Changing a minibinder against an HxlR family transcriptional regulator

The target is a bacterial transcriptional regulator of the HxlR family.

Target sequence: MYERKIPINPDCGIEITMNVIGGKWKPWLINRIREGNHRPMDLQRAIPIATKRVLTQQLNELENMGVVYKIVYPVIPAKVEYFLTNLGESLLPIIDLMDEWGNNHRNLFE

Starting binder sequence: DNGDGGGGDDENKREIMRLTIFLLRNLAAWARSQAEQAAKDGDPKMAAFYREFGEFLEENADKMAAQQ

Modelled complex:
Amino acid sequence: MYERKIPINPDCGIEITMNVIGGKWKPWLINRIREGNHRPMDLQRAIPIATKRVLTQQLNELENMGVVYKIVYPVIPAKVEYFLTNLGESLLPIIDLMDEWGNNHRNLFE
Amino acid sequence: DNGDGGGGDDENKREIMRLTIFLLRNLAAWARSQAEQAAKDGDPKMAAFYREFGEFLEENADKMAAQQ
């Protein structure tokens, strides 16, 4: 019983893309989830230079944008896993292209 | 709607492809807007950077669309 804060809007395509690309750890989180890291602990281990607090905040933003979803398992202690939506899957080729573009233009950012 | 055992996976892949193309074209439009703003700001290096970026994104969107 939870409610999304940010509704999905047809004009949101560029806003979602820019938020993901501009987020400090969002592209890394999306890639790590693709690679099979679904639990917050696994994601933290895969991105050790980021704090747990920041990663949790970024994951919440991705969920609110409809890029990821989480499954909360009814077990003790509580278990949470994150997965990509179809929208999240669609961002992977874009992230890969951004990485390619950036690597080819590194000299502009010294 | 008929007897295709792989239909669900193929539809999912097509939806993801359509979303990717949509987002690439939106990002390309954003890049062109940034190029216009950089030109207004008197920064021709950044204007060219964003124009090239927008062209790169549109070319990749076109390639993906042609594969459908």
């Amino acid at each position: 019983m939870y409610e999304r804060k940010i509704p999905i809007n047809p004009d949101c395509g560029i806003e979602i893309t820019m938020n993901v690309i501009g987020g400090k750890w969002k592209p890394w989180l999306i890639n790590r989830i693709r690679e099979g890291n679904h639990r917050p602990m696994d994601l933290q281990r895969a991105i050790p230079i980021a704090t747990k607090r920041v990663l949790t905040q970024q994951l919440n933003e991705l969920e609110n944008m409809g890029v990821v979803y989480k499954i909360v398992y009814p077990v003790i202690p509580a278990k949470v896993e994150y997965f990509l939506t179809n929208l999240g899957e669609s961002l992977l080729p874009i992230i890969d292209l951004m990485d390619e573009w950036g690597n080819n233009h590194r000299n502009l950012f010294e | 709607d008929n007897g295709d055992g792989g239909g669900g996976d193929d539809e999912n892949k097509r939806e993801i492809m359509r979303l990717t193309i949509f987002l690439l074209r939106n990002l390309a439009a954003w890049a062109r807007s940034q190029a216009e703003q950089a030109a207004k700001d008197g920064d021709p290096k950044m204007a060219a950077f964003y124009r090239e970026f927008g062209e790169f994104l549109e070319e990749n969107a076109d390639k993906m669309a042609a594969q459908q």

All structures and binding outcomes here come from prediction, and none has been measured.

What happens if Asn60, in the binder's second helix, changes to Val?

Result: The change is predicted to be damaging. Asn60 rests against the target's Leu97. Valine might seem a natural partner for leucine, but the variant cannot be placed reliably on the target. The starting design stays.

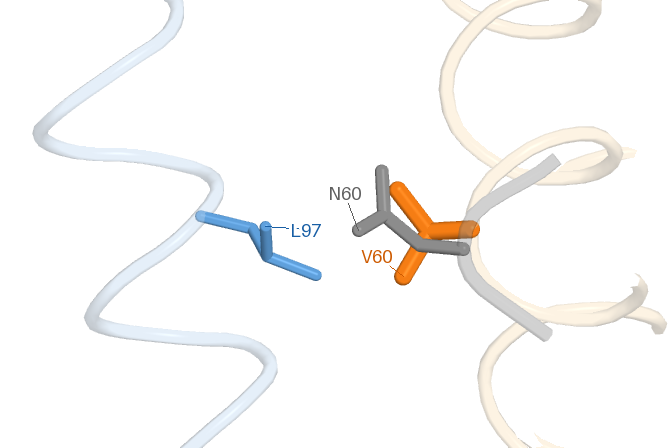
Asn60 to Val beside the target's Leu97, with the old side chain in gray, the new one in orange and the target in blue. The close-ups each come from a single predicted structure, whose polar contacts are dashed; the text follows the consensus of the predictions, so the two can differ.

And if the binder's Asn60 becomes Leu?

Result: This is computed to be highly unfavorable. The contact with the target's Leu97 gives way to an uncertain binding arrangement. With both nonpolar replacements rejected, the position may prefer a polar group.

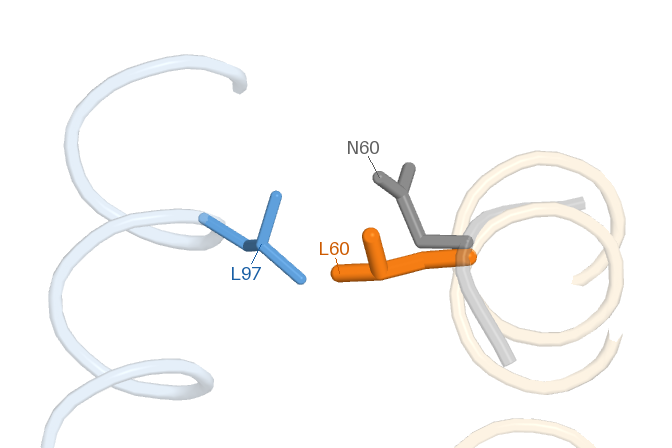
Asn60 to Leu, overlaid on the earlier design's pose, with the target's Leu97.

What does Glu15 to Arg do in the binder's first helix?

Result: The charge reversal is predicted to be damaging and is dropped. Glu15 touches the target's Asn86 and hydrogen bonds to it. Arginine leaves no dependable model of the complex, perhaps because it cannot accept a hydrogen bond as glutamate can.

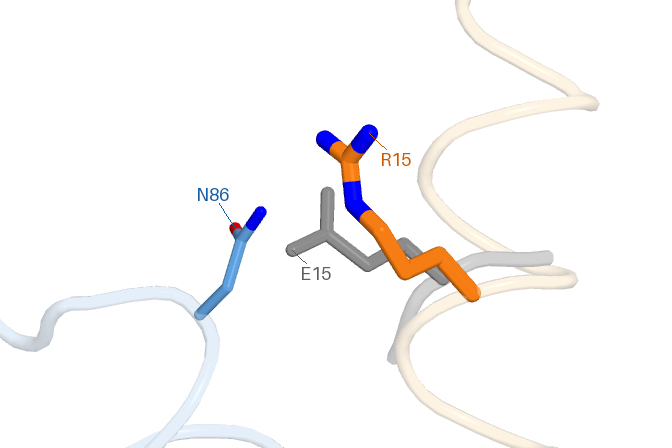
Glu15 to Arg with the target's Asn86.

How does the binder fare with Leu27 to Phe, in the first helix?

Result: Phenylalanine is predicted to be tolerated, with no real gain. Leucine touches the target's Thr17, while the ring also reaches Ile21, Ile94 and Met98. This mostly nonpolar patch seems to have room, though the contacts do not explain why wider packing fails to help. Leu27 stays.

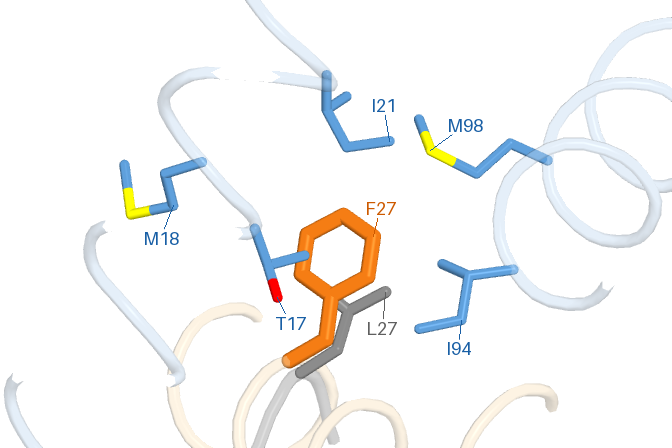
Leu27 to Phe with the target's Thr17, Met18, Ile21, Ile94 and Met98.

What about changing the binder's Leu27 to Arg?

Result: Arginine is predicted to be severely damaging and is discarded. Where leucine meets the target's Thr17, the variant offers no trustworthy contacts. A charge probably suits this greasy patch much less than leucine or phenylalanine does.

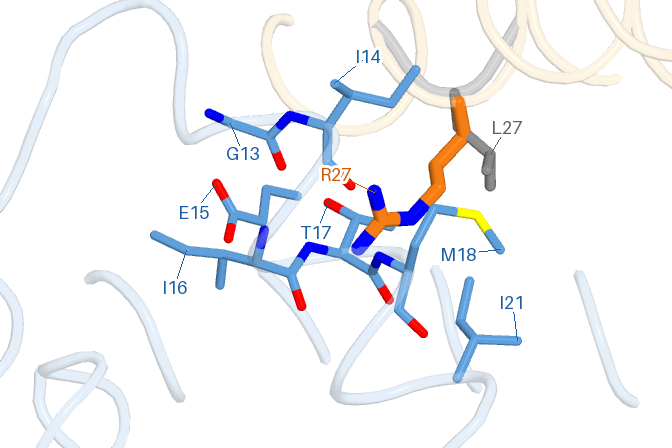
Leu27 to Arg, overlaid on the earlier design's pose, with the target's Gly13 through Met18 and Ile21.

What follows from Thr20 to Trp in the binder's first helix?

Result: The change is computed to be strongly unfavorable, so Thr20 remains. Threonine hydrogen bonds to the backbone of the target's Ser90 and sits against Ser90 and Pro93. With tryptophan, the binder's placement is unclear. Its large ring lacks the hydroxyl and probably crowds the target helix.

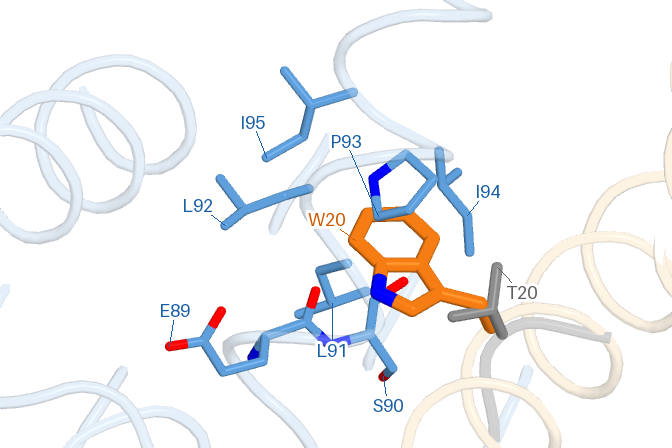
Thr20 to Trp, overlaid on the earlier design's pose, with the target's Glu89 through Ile95.

How does Phe56 to Glu, in the binder's second helix, turn out?

Result: It is predicted to be very damaging and is rejected. Phe56 lies against the target's Leu97, Glu100 and Trp101, and no convincing complex emerges with glutamate. Losing the ring and putting a negative charge near Glu100 could both contribute.

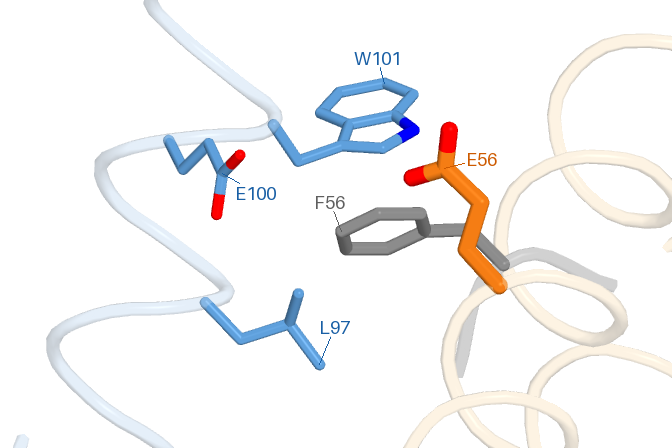
Phe56 to Glu with the target's Leu97, Glu100 and Trp101.

What happens when Phe49, in the binder's second helix, becomes Tyr?

Result: Tyrosine is predicted to be advantageous, and this variant becomes the best design so far. The ring still meets the target's Trp101, Leu108 and Phe109, and the residue now hydrogen bonds to Trp101. That added bond plausibly explains the gain, although the binder's Thr20 stops packing against the target's Ser90.

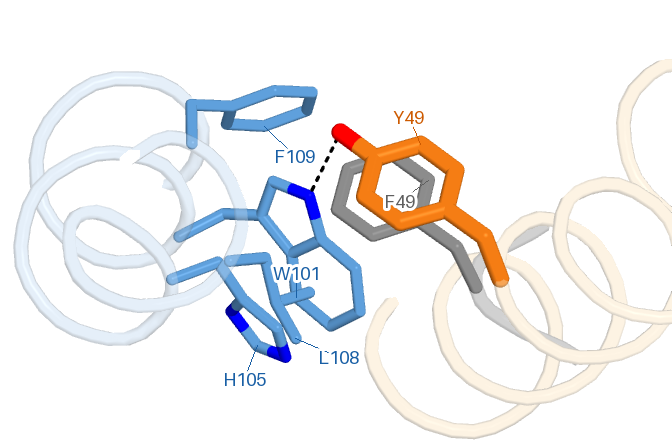
Phe49 to Tyr with the target's Trp101, His105, Leu108 and Phe109.

What is the effect of Leu19 to Thr in the binder's first helix?

Result: The change is computed to be favorable and is carried forward alongside Tyr49. Leucine touches the target's Asn86, whereas threonine touches Ser90. The binder's Ile16 also gains a backbone hydrogen bond to Ser90, and its Thr20 reaches the target's Ile94. A more polar residue may let the helix settle better on this polar stretch.

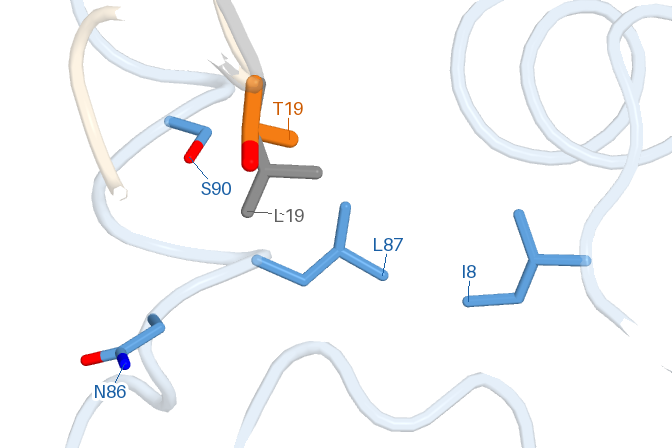
Leu19 to Thr with the target's Ile8, Asn86, Leu87 and Ser90.

How do Phe22 to Tyr in the binder's first helix and Phe56 to Leu in its second fare together?

Result: The pair is predicted to be highly damaging, and neither change is kept. Phe22 rests on the target's Pro10, and Phe56 on Leu97, Glu100 and Trp101. The variant has no reliable bound arrangement. Losing the ring at position 56 could matter, as with glutamate, but the added hydroxyl at position 22 cannot be ruled out.

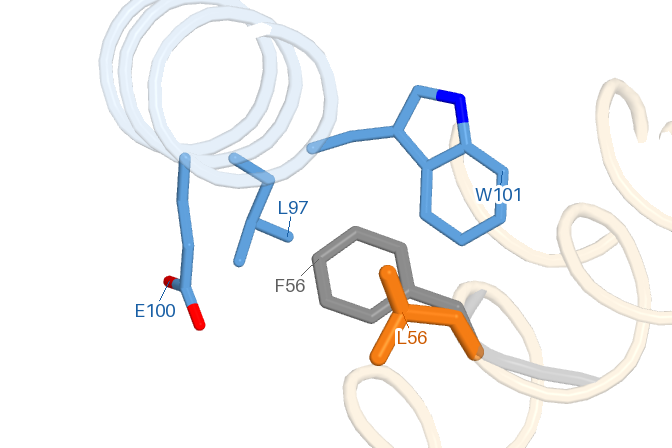
Phe56 to Leu, overlaid on the earlier design's pose, with the target's Leu97, Glu100 and Trp101.

What about Asn26 to Gln in the binder's first helix, with Met64 to Tyr in its second?

Result: Together they are predicted to be advantageous, and both enter the best design so far. Asn26 touches the target's Pro10 and Ile14, while glutamine keeps only Ile14. Met64 has no consistent partner, but tyrosine reaches the target's Pro93. Aromatic rings often pack well on proline, though neither change can be credited alone.

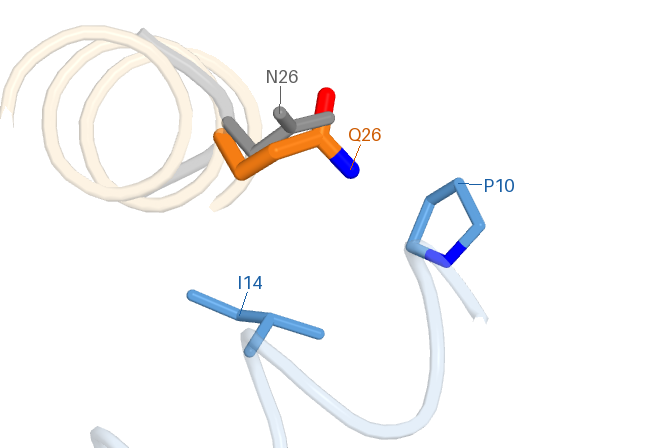
Asn26 to Gln with the target's Pro10 and Ile14.

What does Leu24 to Asp do in the binder's first helix?

Result: Aspartate is computed to be very unfavorable and is dropped. Leu24 nestles against the target's Ile94 and Leu97, while the variant's position on the target is uncertain. Burying a charge against these nonpolar side chains is probably costly.

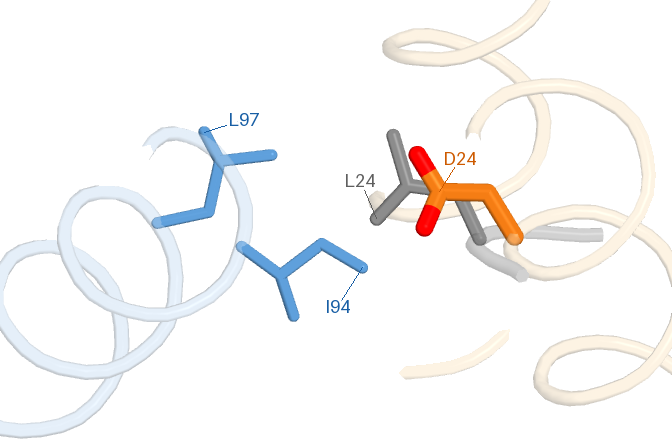
Leu24 to Asp, overlaid on the earlier design's pose, with the target's Ile94 and Leu97.

And changing the binder's Leu24 to Phe?

Result: This too is predicted to be severely damaging. The ring is nonpolar, yet no credible arrangement replaces leucine's packing on the target's Ile94 and Leu97. Shape seems to matter here as well as greasiness, and Leu24 stays.

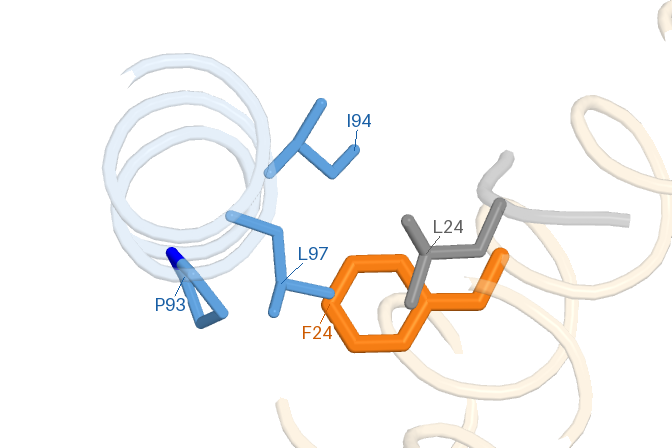
Leu24 to Phe with the target's Pro93, Ile94 and Leu97.

What happens with Asn60 to Ser in the binder's second helix?

Result: Serine is computed to be unfavorable, so asparagine remains. Both touch the target's Leu97, but the binder's Gln26 loses its contact with the target's Ile14. Polarity alone appears insufficient, and the contacts do not show why asparagine outperforms all three replacements.

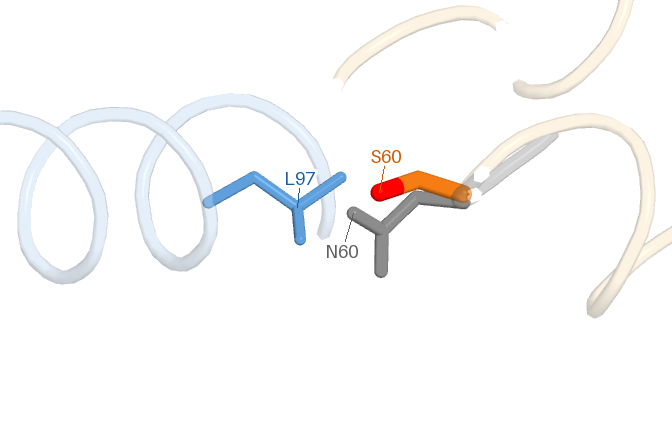
Asn60 to Ser with the target's Leu97.

How does the binder respond to Thr20 to Ser?

Result: The change is predicted to be tolerated but, bringing no clear benefit, is not adopted. Serine keeps the hydrogen bond to the backbone of the target's Ser90 and packs on that residue instead of Pro93 and Ile94. The binder's Gln26 gains a hydrogen bond to the target's Pro10 backbone. Given the tryptophan result, a small side chain with a hydroxyl seems to be what matters.

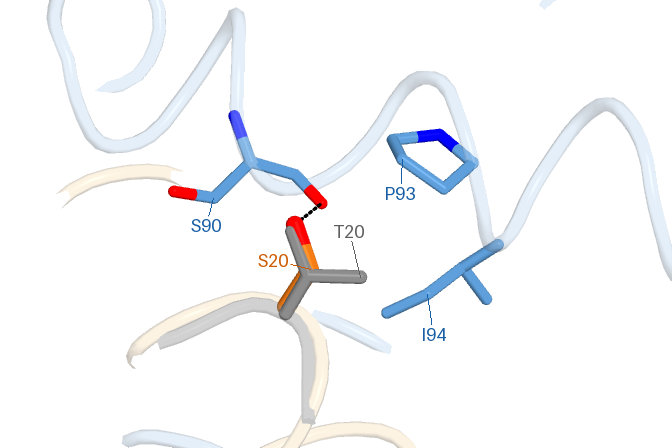
Thr20 to Ser with the target's Ser90, Pro93 and Ile94.

What comes of Phe53 to Met in the binder's second helix?

Result: Methionine is computed to be about neutral, and Phe53 stays. Both residues meet the target's Met98 and Trp101, suggesting that nonpolar bulk serves here without a ring. Elsewhere, the binder's Gln26 loses touch with the target's Ile14.

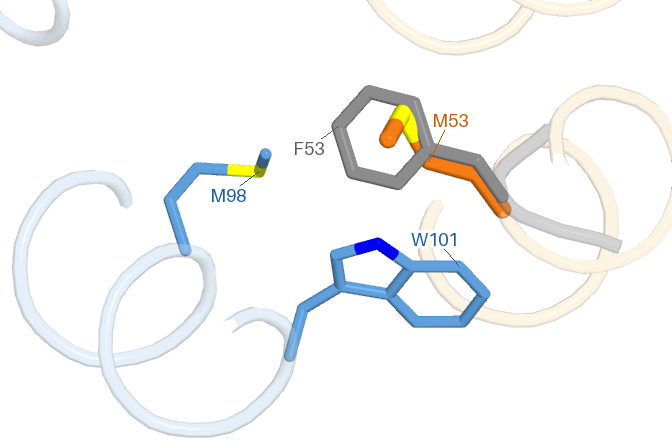
Phe53 to Met with the target's Met98 and Trp101.

What if the binder takes Asn12 to Arg in its first helix and Tyr64 to Pro in its second?

Result: The combination is predicted to be strongly damaging and is rejected. Arginine keeps asparagine's hydrogen bond to the target's Asn86 and adds a salt bridge to Glu89. Proline loses tyrosine's contact with the target's Pro93 and may disrupt the binder's helix. That makes it the likelier cause, but the two changes are not separated.

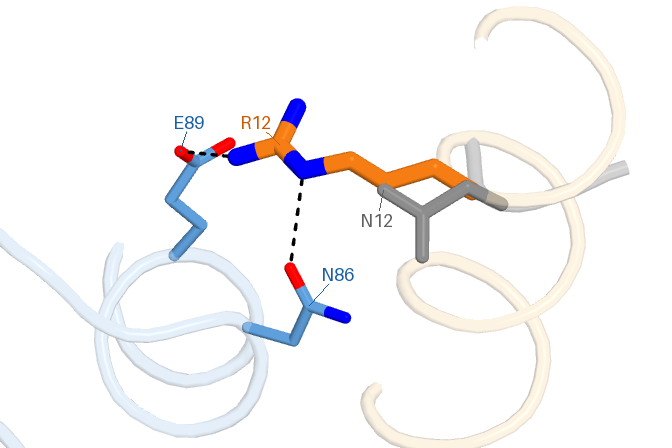
Asn12 to Arg with the target's Asn86 and Glu89.

What does Thr19 to Arg do in the binder's first helix?

Result: Arginine is predicted to be tolerated, without improvement, so Thr19 stays. It keeps threonine's contact with the target's Ser90 and adds Leu87. Since such a long residue fits, threonine's advantage over leucine may owe more to polarity than to size.

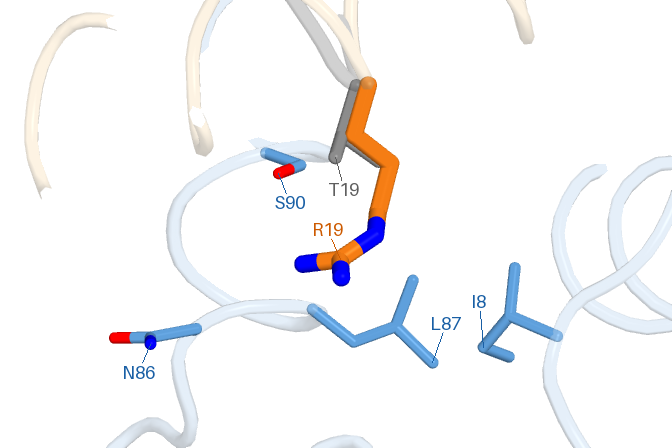
Thr19 to Arg with the target's Ile8, Asn86, Leu87 and Ser90.

The best design overall carries Leu19 to Thr, Asn26 to Gln, Phe49 to Tyr and Met64 to Tyr. It is computed to be far more favorable than the start, and its interface is predicted with confidence.

Final binder sequence: DNGDGGGGDDENKREIMRTTIFLLRQLAAWARSQAEQAAKDGDPKMAAYYREFGEFLEENADKYAAQQ

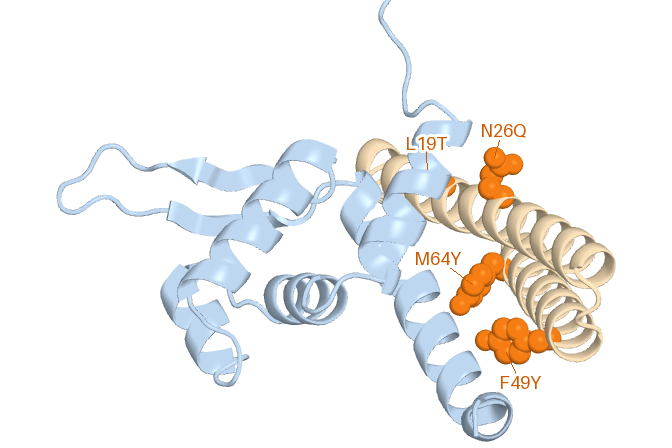
The final complex, with the target in pale blue, the binder in pale orange and side chains that differ from the start as orange spheres.

What does this target want from a binder?

The predictions favor nonpolar packing on the target's Ile94, Leu97, Met98 and Trp101. In the binder, that means leucine at 24, leucine or phenylalanine at 27, phenylalanine or methionine at 53, and phenylalanine at 56. Tyrosine at 49 combines packing with a hydrogen bond to the target's Trp101.

Near the target's Ser90, the predictions favor a small hydroxyl-bearing residue at binder position 20 and a polar one at 19. They also favor keeping the binder's Glu15 and Asn60, although Glu15 shows no steady contact in the final model. The binder's Gln26 and Tyr64, against the target's Ile14 and Pro93, are supported only as a pair.

The changes to avoid, by these predictions, are charges at binder positions 24, 27 and 56, large rings at 20 and 24, and probably proline at 64. Extra contacts alone do not ensure a predicted gain.